Interviewer: The target is a bacterial protein-tyrosine-phosphatase: MRVLFVCTGNICRSPTAEGVLRKLADTENLEVHVESRGTHDYHVGEPPDDRAQDHAKRRGYDLSAQRAKHFSKRDFEEFDLVLAMDRGHLRILQRLCPPQHAGKLRLFLQEADVPDPYYGGPEGFEQVLDLVEAACRGLLEEMRASTR

The starting design is a 94-residue minibinder: QRELSKEEMKELFKKLKERAKKIDLSDEEKKKRIRKKHGLSRYALRDLKAELQDPDMDFDKFYKQKKEDGLSEKQLSQIIYYYANLIEKIEASQ

Folding the sequences together gives this model.
Amino acid sequence: MRVLFVCTGNICRSPTAEGVLRKLADTENLEVHVESRGTHDYHVGEPPDDRAQDHAKRRGYDLSAQRAKHFSKRDFEEFDLVLAMDRGHLRILQRLCPPQHAGKLRLFLQEADVPDPYYGGPEGFEQVLDLVEAACRGLLEEMRASTR
Amino acid sequence: QRELSKEEMKELFKKLKERAKKIDLSDEEKKKRIRKKHGLSRYALRDLKAELQDPDMDFDKFYKQKKEDGLSEKQLSQIIYYYANLIEKIEASQ
């Protein structure tokens, strides 16, 4: 299964989701290829936000090898599932999504947004991790059910 | 902190730009001290310079760009409060 997380700059929310899903999938011996992208390119090549890395590390997730990458239309071909972190990201990706790939694209939390922690304090980064962990466990459970 | 109306955001943004004009961010050592003293992200002063110190960045452009990036009214209010707090911290250090 090839999974792609998408947020704005690829430095806070989507790198956290990538790191969490990768770690949890490895722990459960599930073959999941996971990456993340930004809808915008103003952080391309940069590591995740230091605050995101610190909060994730305390929970056992190492984001330090990740570098921000810009989303491209080819990603719809290379991934099986494209997960928008919020409705704003979803709208942007929908404009780029070819009709044959529409089934790949959805909101990560289904009926809610992962809040942007960039302009907040430590509680925002903890909230992102709480939401991401819960949603990633649910995603892995769906994947496991599909292989049975 | 309550969600601001667009008109409230515009008024506050103008006031914050006027206060930001008095902040000198040309000295890299001063910026380093400010970031360390207040625990700021590596982007905080860069963002302040680009959005509040650029004379070509008015509220209408700021608002349009953030809406095009997919931000909600609540998120824009959060950014305005963020900048107000950031400027207050920097002014206290001067």
């Amino acid at each position: 299964m090839r999974v792609l997380f998408v947020c704005t700059g690829n430095i806070c929310r989507s790198p956290t989701a990538e790191g969490v899903l990768r770690k949890l999938a490895d722990t459960e011996n599930l073959e999941v290829h996971v990456e993340s992208r930004g809808t915008h390119d103003y952080h391309v090549g940069e590591p995740p936000d230091d605050r995101a890395q610190d909060h994730a590390k305390r929970r056992g997730y190492d984001l330090s090898a990740q570098r921000a990458k810009h989303f491209s239309k080819r990603d719809f071909e290379e991934f099986d599932l494209v997960l928008a972190m919020d409705r704003g990201h979803l709208r942007i990706l929908q404009r780029l999504c070819p009709p044959q790939h529409a089934g790949k694209l959805r909101l990560f939390l289904q009926e809610a947004d992962v809040p942007d922690p960039y302009y907040g304090g430590p509680e925002g980064f903890e909230q992102v991790l709480d939401l991401v962990e819960a949603a990633c466990r649910g995603l892995l459970e769906e994947m496991r059910a599909s292989t049975r | 902190q309550r969600e601001l109306s667009k008109e409230e955001m515009k008024e506050l943004f103008k006031k914050l730009k006027e206060r930001a004009k008095k902040i000198d961010l040309s000295d890299e050592e001063k910026k380093k001290r400010i970031r360390k003293k207040h625990g700021l992200s590596r982007y905080a002063l860069r963002d302040l310079k680009a959005e509040l110190q650029d004379p070509d960045m008015d509220f209408d452009k700021f608002y349009k760009q953030k809406k095009e990036d997919g931000l909600s009214e609540k998120q824009l209010s959060q950014i305005i409060y963020y900048y107000a707090n950031l400027i207050e911290k920097i002014e206290a250090s001067q």

Where do they meet?

Designer: Mostly along the target's loops. Binder Y43 lies against target I11, H43, E46 and Y118, while binder R42 forms a salt bridge with target D50. Binder D47 and D69 hydrogen-bond to target Y118 and H40, respectively, and binder I79 and Y82 rest on target Y119. All structures and binding effects here are computed, not measured.

Interviewer: What does K61E, in binder helix 4, do?

Designer: It is predicted to be harmless but no help, so the starting design remains the current lead. Neither side chain keeps contact with the target, which probably explains why reversing the charge matters so little.

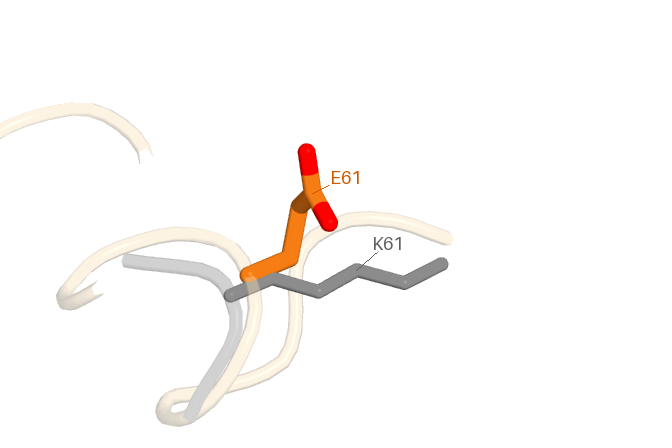
K61E is shown with the old side chain gray and the new one orange; target residues, blue in other close-ups, are too distant to appear. Only one of the repeated predictions is pictured each time, with dashes for its possible hydrogen bonds; the discussion ignores those that don't recur across predictions.

Interviewer: And Q75Y/I79L, in helix 5?

Designer: The pair ranks far lower and is dropped. Binder Q75 only grazes target D86 and D116, while I79 sits against target Y119. The variant cannot be placed reliably, so I can't separate the effect of the bulky tyrosine from that of leucine's different branching.

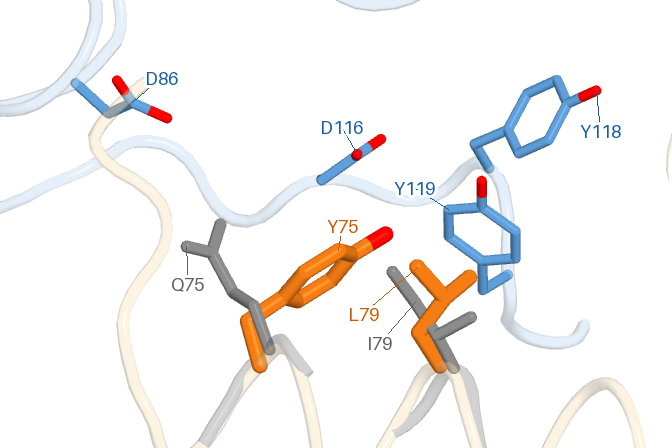
Q75Y/I79L is overlaid on the earlier pose, beside target D86, D116, Y118 and Y119.

Interviewer: How does D69H fare in helix 4?

Designer: It badly underperforms in silico and is discarded. The aspartate hydrogen-bonds to target H40, whereas histidine yields no trustworthy pose. Trading a carboxylate for a mostly neutral ring may remove a polar anchor.

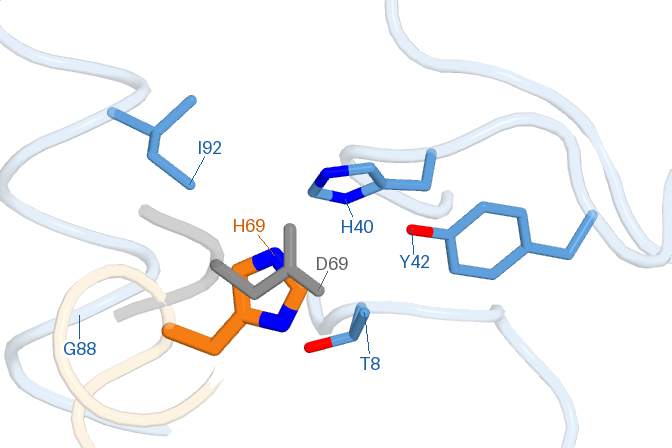
D69H appears with target T8, H40, Y42, G88 and I92.

Interviewer: What about D69E?

Designer: That ranks higher and becomes the current lead. Glutamate gives up the hydrogen bond to target H40 but still lies against it, adds contact with target T8 and Y42, and hydrogen-bonds to Y42. The extra methylene seems to carry the same charge within reach of more partners.

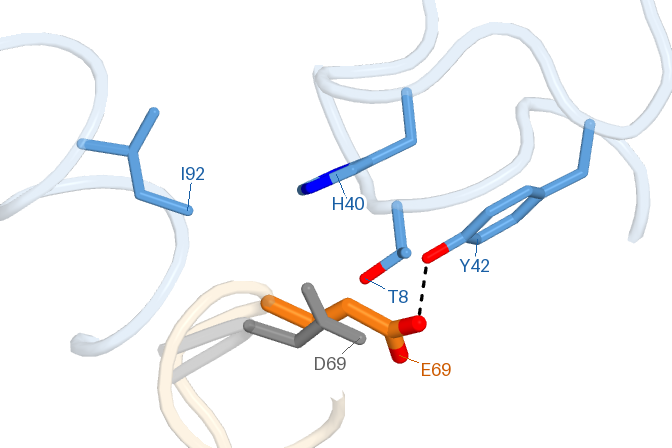
D69E is shown among target T8, H40, Y42 and I92.

Interviewer: What happens with A44I, in helix 3?

Designer: It ranks far higher and joins D69E in the current lead. Alanine has no lasting contact, but isoleucine nestles against target Y118 and Y119, with its backbone hydrogen-bonded to Y118. A larger hydrophobic group plausibly fills space beside those rings.

Its neighbors adjust too. Binder S41 gains a hydrogen bond to target D49, binder R46 gains one to target H43, and binder Y43 switches its bond from target E46 to the backbone of target P47.

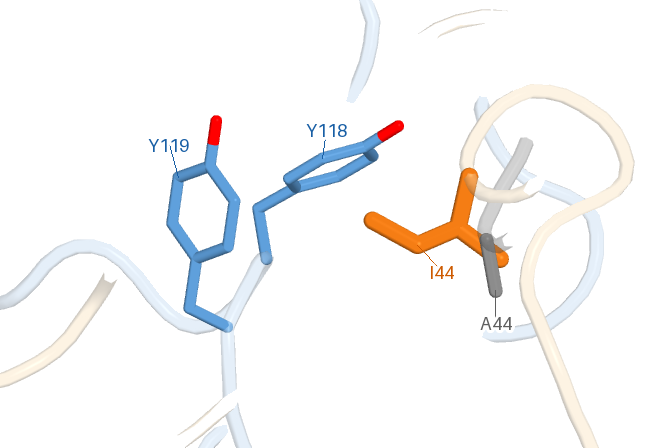
A44I is drawn beside target Y118 and Y119.

Interviewer: And removing a hydroxyl from helix 5, with Y82F?

Designer: The ranking is essentially unchanged, and the current lead stays. Either ring covers target Y119 and G120, suggesting the hydroxyl is dispensable. Among other adjustments, binder I44 loses its Y118 bond and Y119 contact on the target but meets target R51.

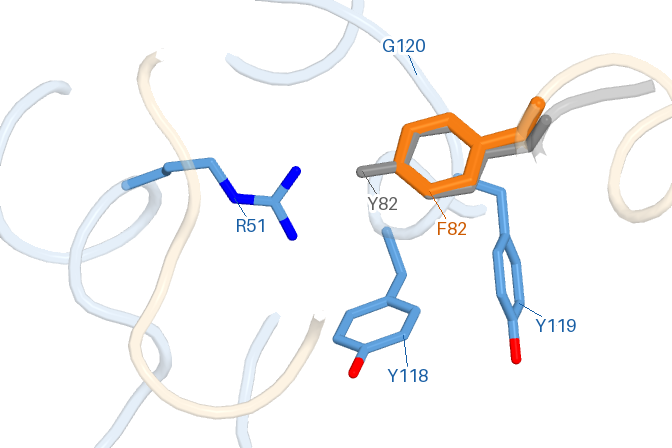
Y82F appears with target R51, Y118, Y119 and G120.

Interviewer: What does K66R do in helix 4?

Designer: It ranks about level and isn't kept. Lysine just brushes target Y119, whereas arginine hydrogen-bonds to it, and binder Q65 gains a bond to target Y42. The contacts don't explain why these additions bring no benefit.

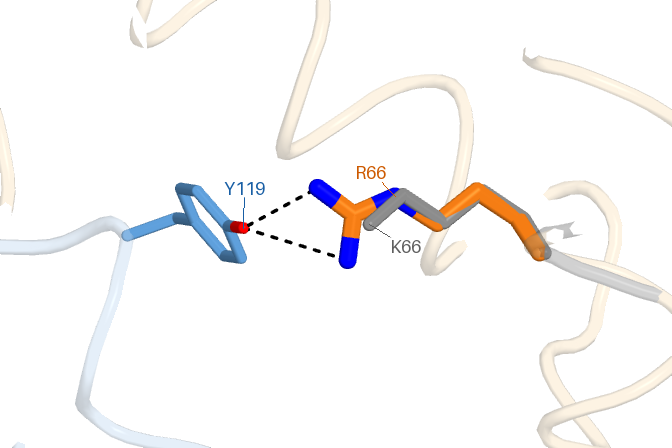
K66R is shown next to target Y119.

Interviewer: How about R46G, in helix 3?

Designer: This substitution is predicted to be very harmful, so arginine stays. Glycine loses the salt bridge to target E46 and the hydrogen bond to target H43, and binder S41 and I44 lose hydrogen bonds too. New bonds elsewhere apparently cannot compensate, and glycine may also loosen the helix.

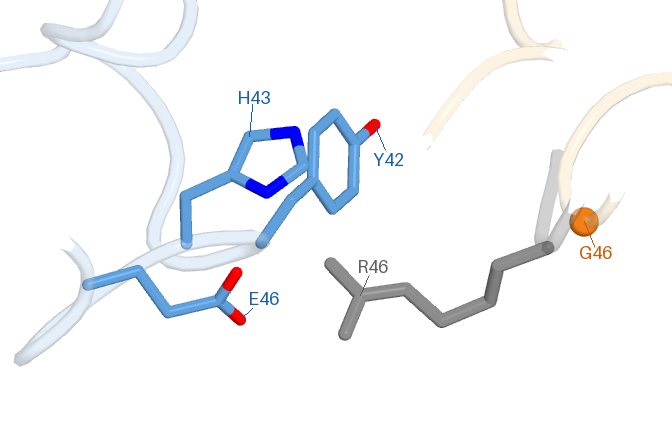
R46G is drawn with target Y42, H43 and E46.

Interviewer: Back in helix 5, what comes of I79K?

Designer: It ranks far lower and is set aside. Isoleucine offers target Y119 a branched, nonpolar surface, and with lysine no dependable pose emerges. A flexible, charged chain probably replaces that surface poorly.

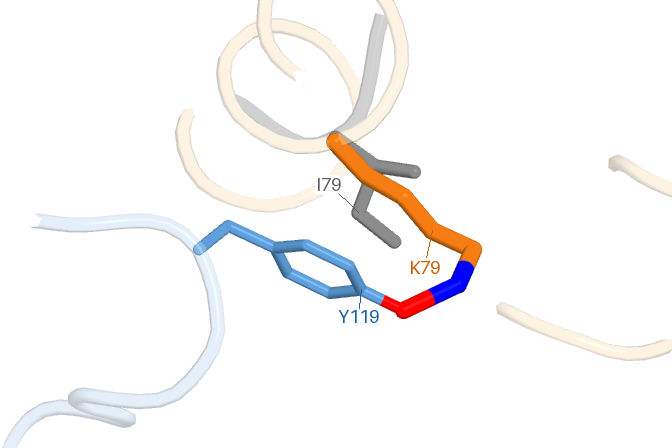
I79K appears beside target Y119.

Interviewer: And R46L/Y82Q, across helices 3 and 5?

Designer: Together they underperform severely in silico, and neither is kept. Leucine cannot reproduce arginine's polar links to target H43 and E46, and glutamine lacks the ring that covers target Y119 and G120. The pose is uncertain, and either loss could contribute.

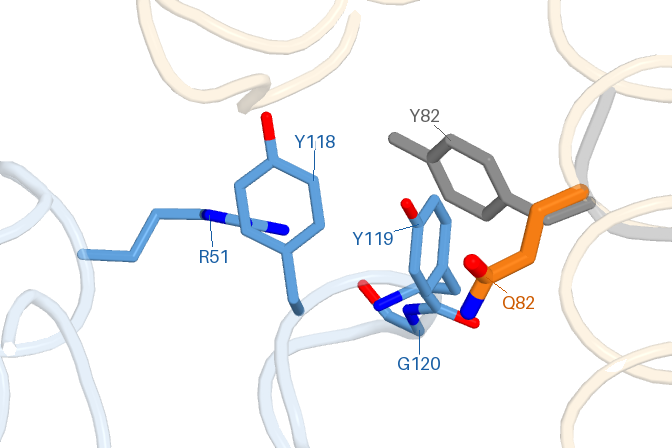
Y82Q is overlaid on the earlier pose, with target R51, Y118, Y119 and G120.

Interviewer: How does the round with Q78F, in helix 5, go?

Designer: It ranks far below the current lead, which stands. Glutamine hydrogen-bonds to the backbone of target Y119, while phenylalanine can only lean against that residue. The binder shifts, and its I44 loses the bond to target Y118 and contact with Y119. The glutamine may help hold the binder in register.

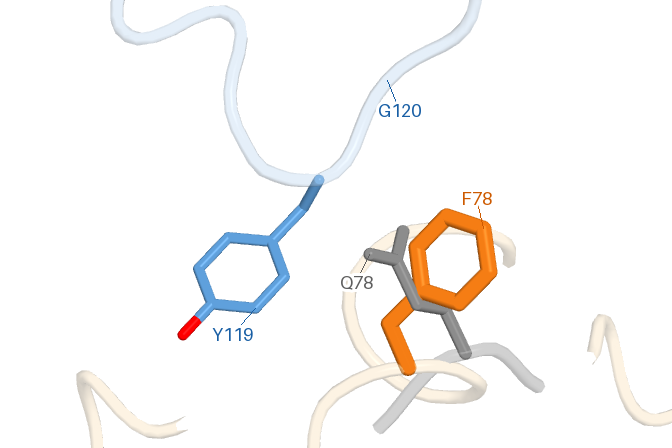
Q78F is shown with target Y119 and G120, the old binder overlaid on the new pose.

Interviewer: Returning to helix 4, what about E69N?

Designer: It is predicted to be strongly harmful, so glutamate remains. Asparagine touches target H40 but loses target T8 and Y42. Taken with aspartate and histidine, this suggests that the position benefits from both length and negative charge.

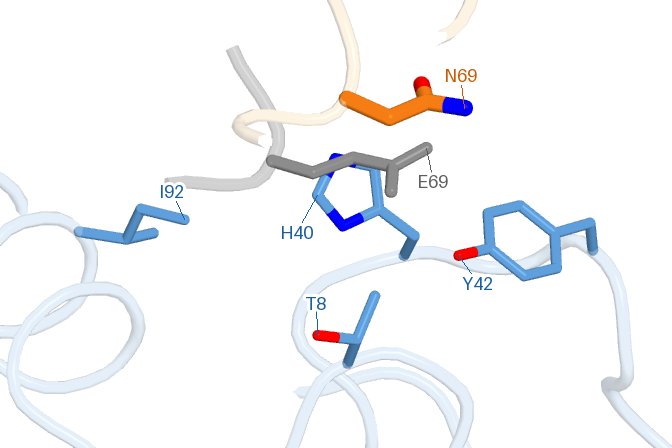
E69N appears among target T8, H40, Y42 and I92.

Interviewer: And S41E, in the loop before helix 3?

Designer: That ranks much lower and is dropped. Serine hydrogen-bonds to target D49, whereas glutamate brings a negative charge close to that aspartate. Repulsion is the likely cost, despite added contact with target R51. Binder Y43 also loses its hold on target I11 and the P47 backbone.

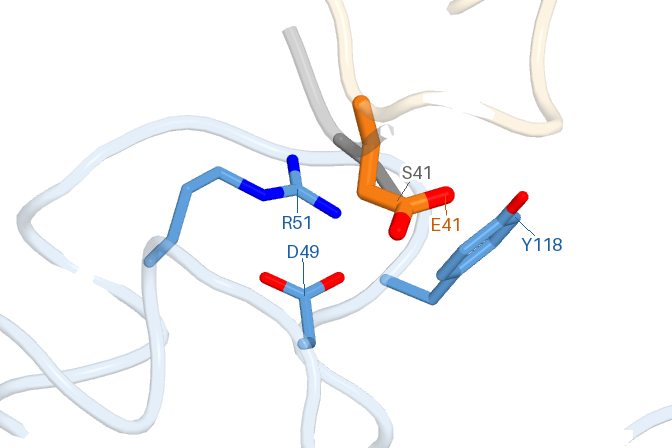
S41E is drawn with target D49, R51 and Y118.

Interviewer: What about L71K/Y82F, pairing a loop substitution with one in helix 5?

Designer: The pair outperforms the current lead in silico, and both carry forward. Leucine has no persistent contact, while lysine lightly touches target T8, D116 and Y119. Binder F82 still covers target Y119 and G120, and binder I44 again trades its target Y118 bond and Y119 contact for target R51.

Since Y82F alone is neutral in the same background, L71K appears to matter, by itself or in combination. Attraction to target D116 is conceivable, but such faint contacts don't establish a cause.

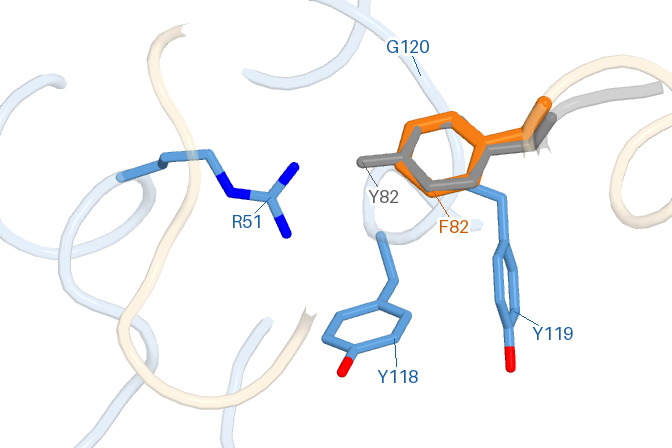
Y82F, from this pair, is shown with target R51, Y118, Y119 and G120.

Interviewer: What does I44F do in helix 3?

Designer: It underperforms by a wide margin in silico, so isoleucine stays. Both side chains meet target R51 and Y118, but with phenylalanine, binder S41 and Y43 lose their bonds to target D49 and P47, respectively. Alanine may be too small here, and a rigid ring too bulky for its neighbors to stay seated.

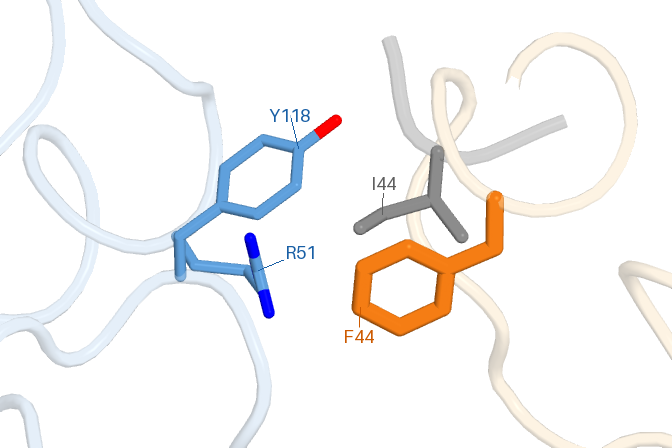
I44F appears beside target R51 and Y118.

Interviewer: Which design is best overall?

Designer: The one carrying A44I/D69E/L71K/Y82F, which ranks far above the start and has a confidently predicted interface: QRELSKEEMKELFKKLKERAKKIDLSDEEKKKRIRKKHGLSRYILRDLKAELQDPDMDFDKFYKQKKEEGKSEKQLSQIIYFYANLIEKIEASQ

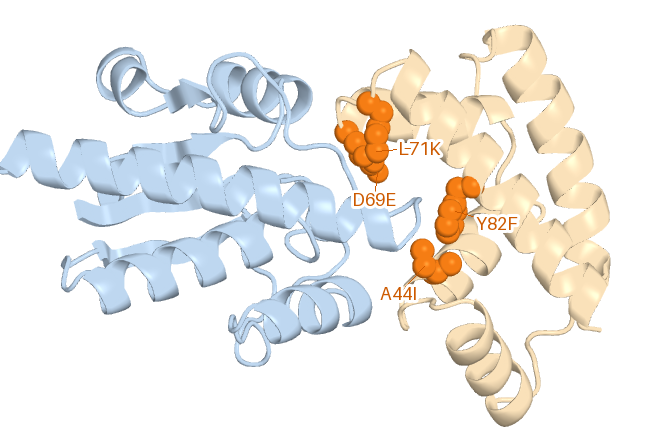
The final complex shows the target in pale blue and the binder in pale orange, with the A44I/D69E/L71K/Y82F side chains as orange spheres.

Interviewer: So what does this target want from a binder?

Designer: The predictions favor nonpolar cover for target Y118 and Y119: isoleucine at binder positions 44 and 79, and an aromatic ring at 82. Around that, they favor well-matched polar groups: small S41 for target D49, positive R46 for target H43 and E46, long, acidic E69 for target H40 and Y42, and Q78 for the target Y119 backbone. Binder K71 is favored alongside F82. Binder R42, Y43 and D47 also carry the interface, though no substitution tests them.

The predictions argue against an acid at binder position 41, phenylalanine at 44 or 78, removing the arginine at 46, histidine or asparagine at 69, and lysine at 79.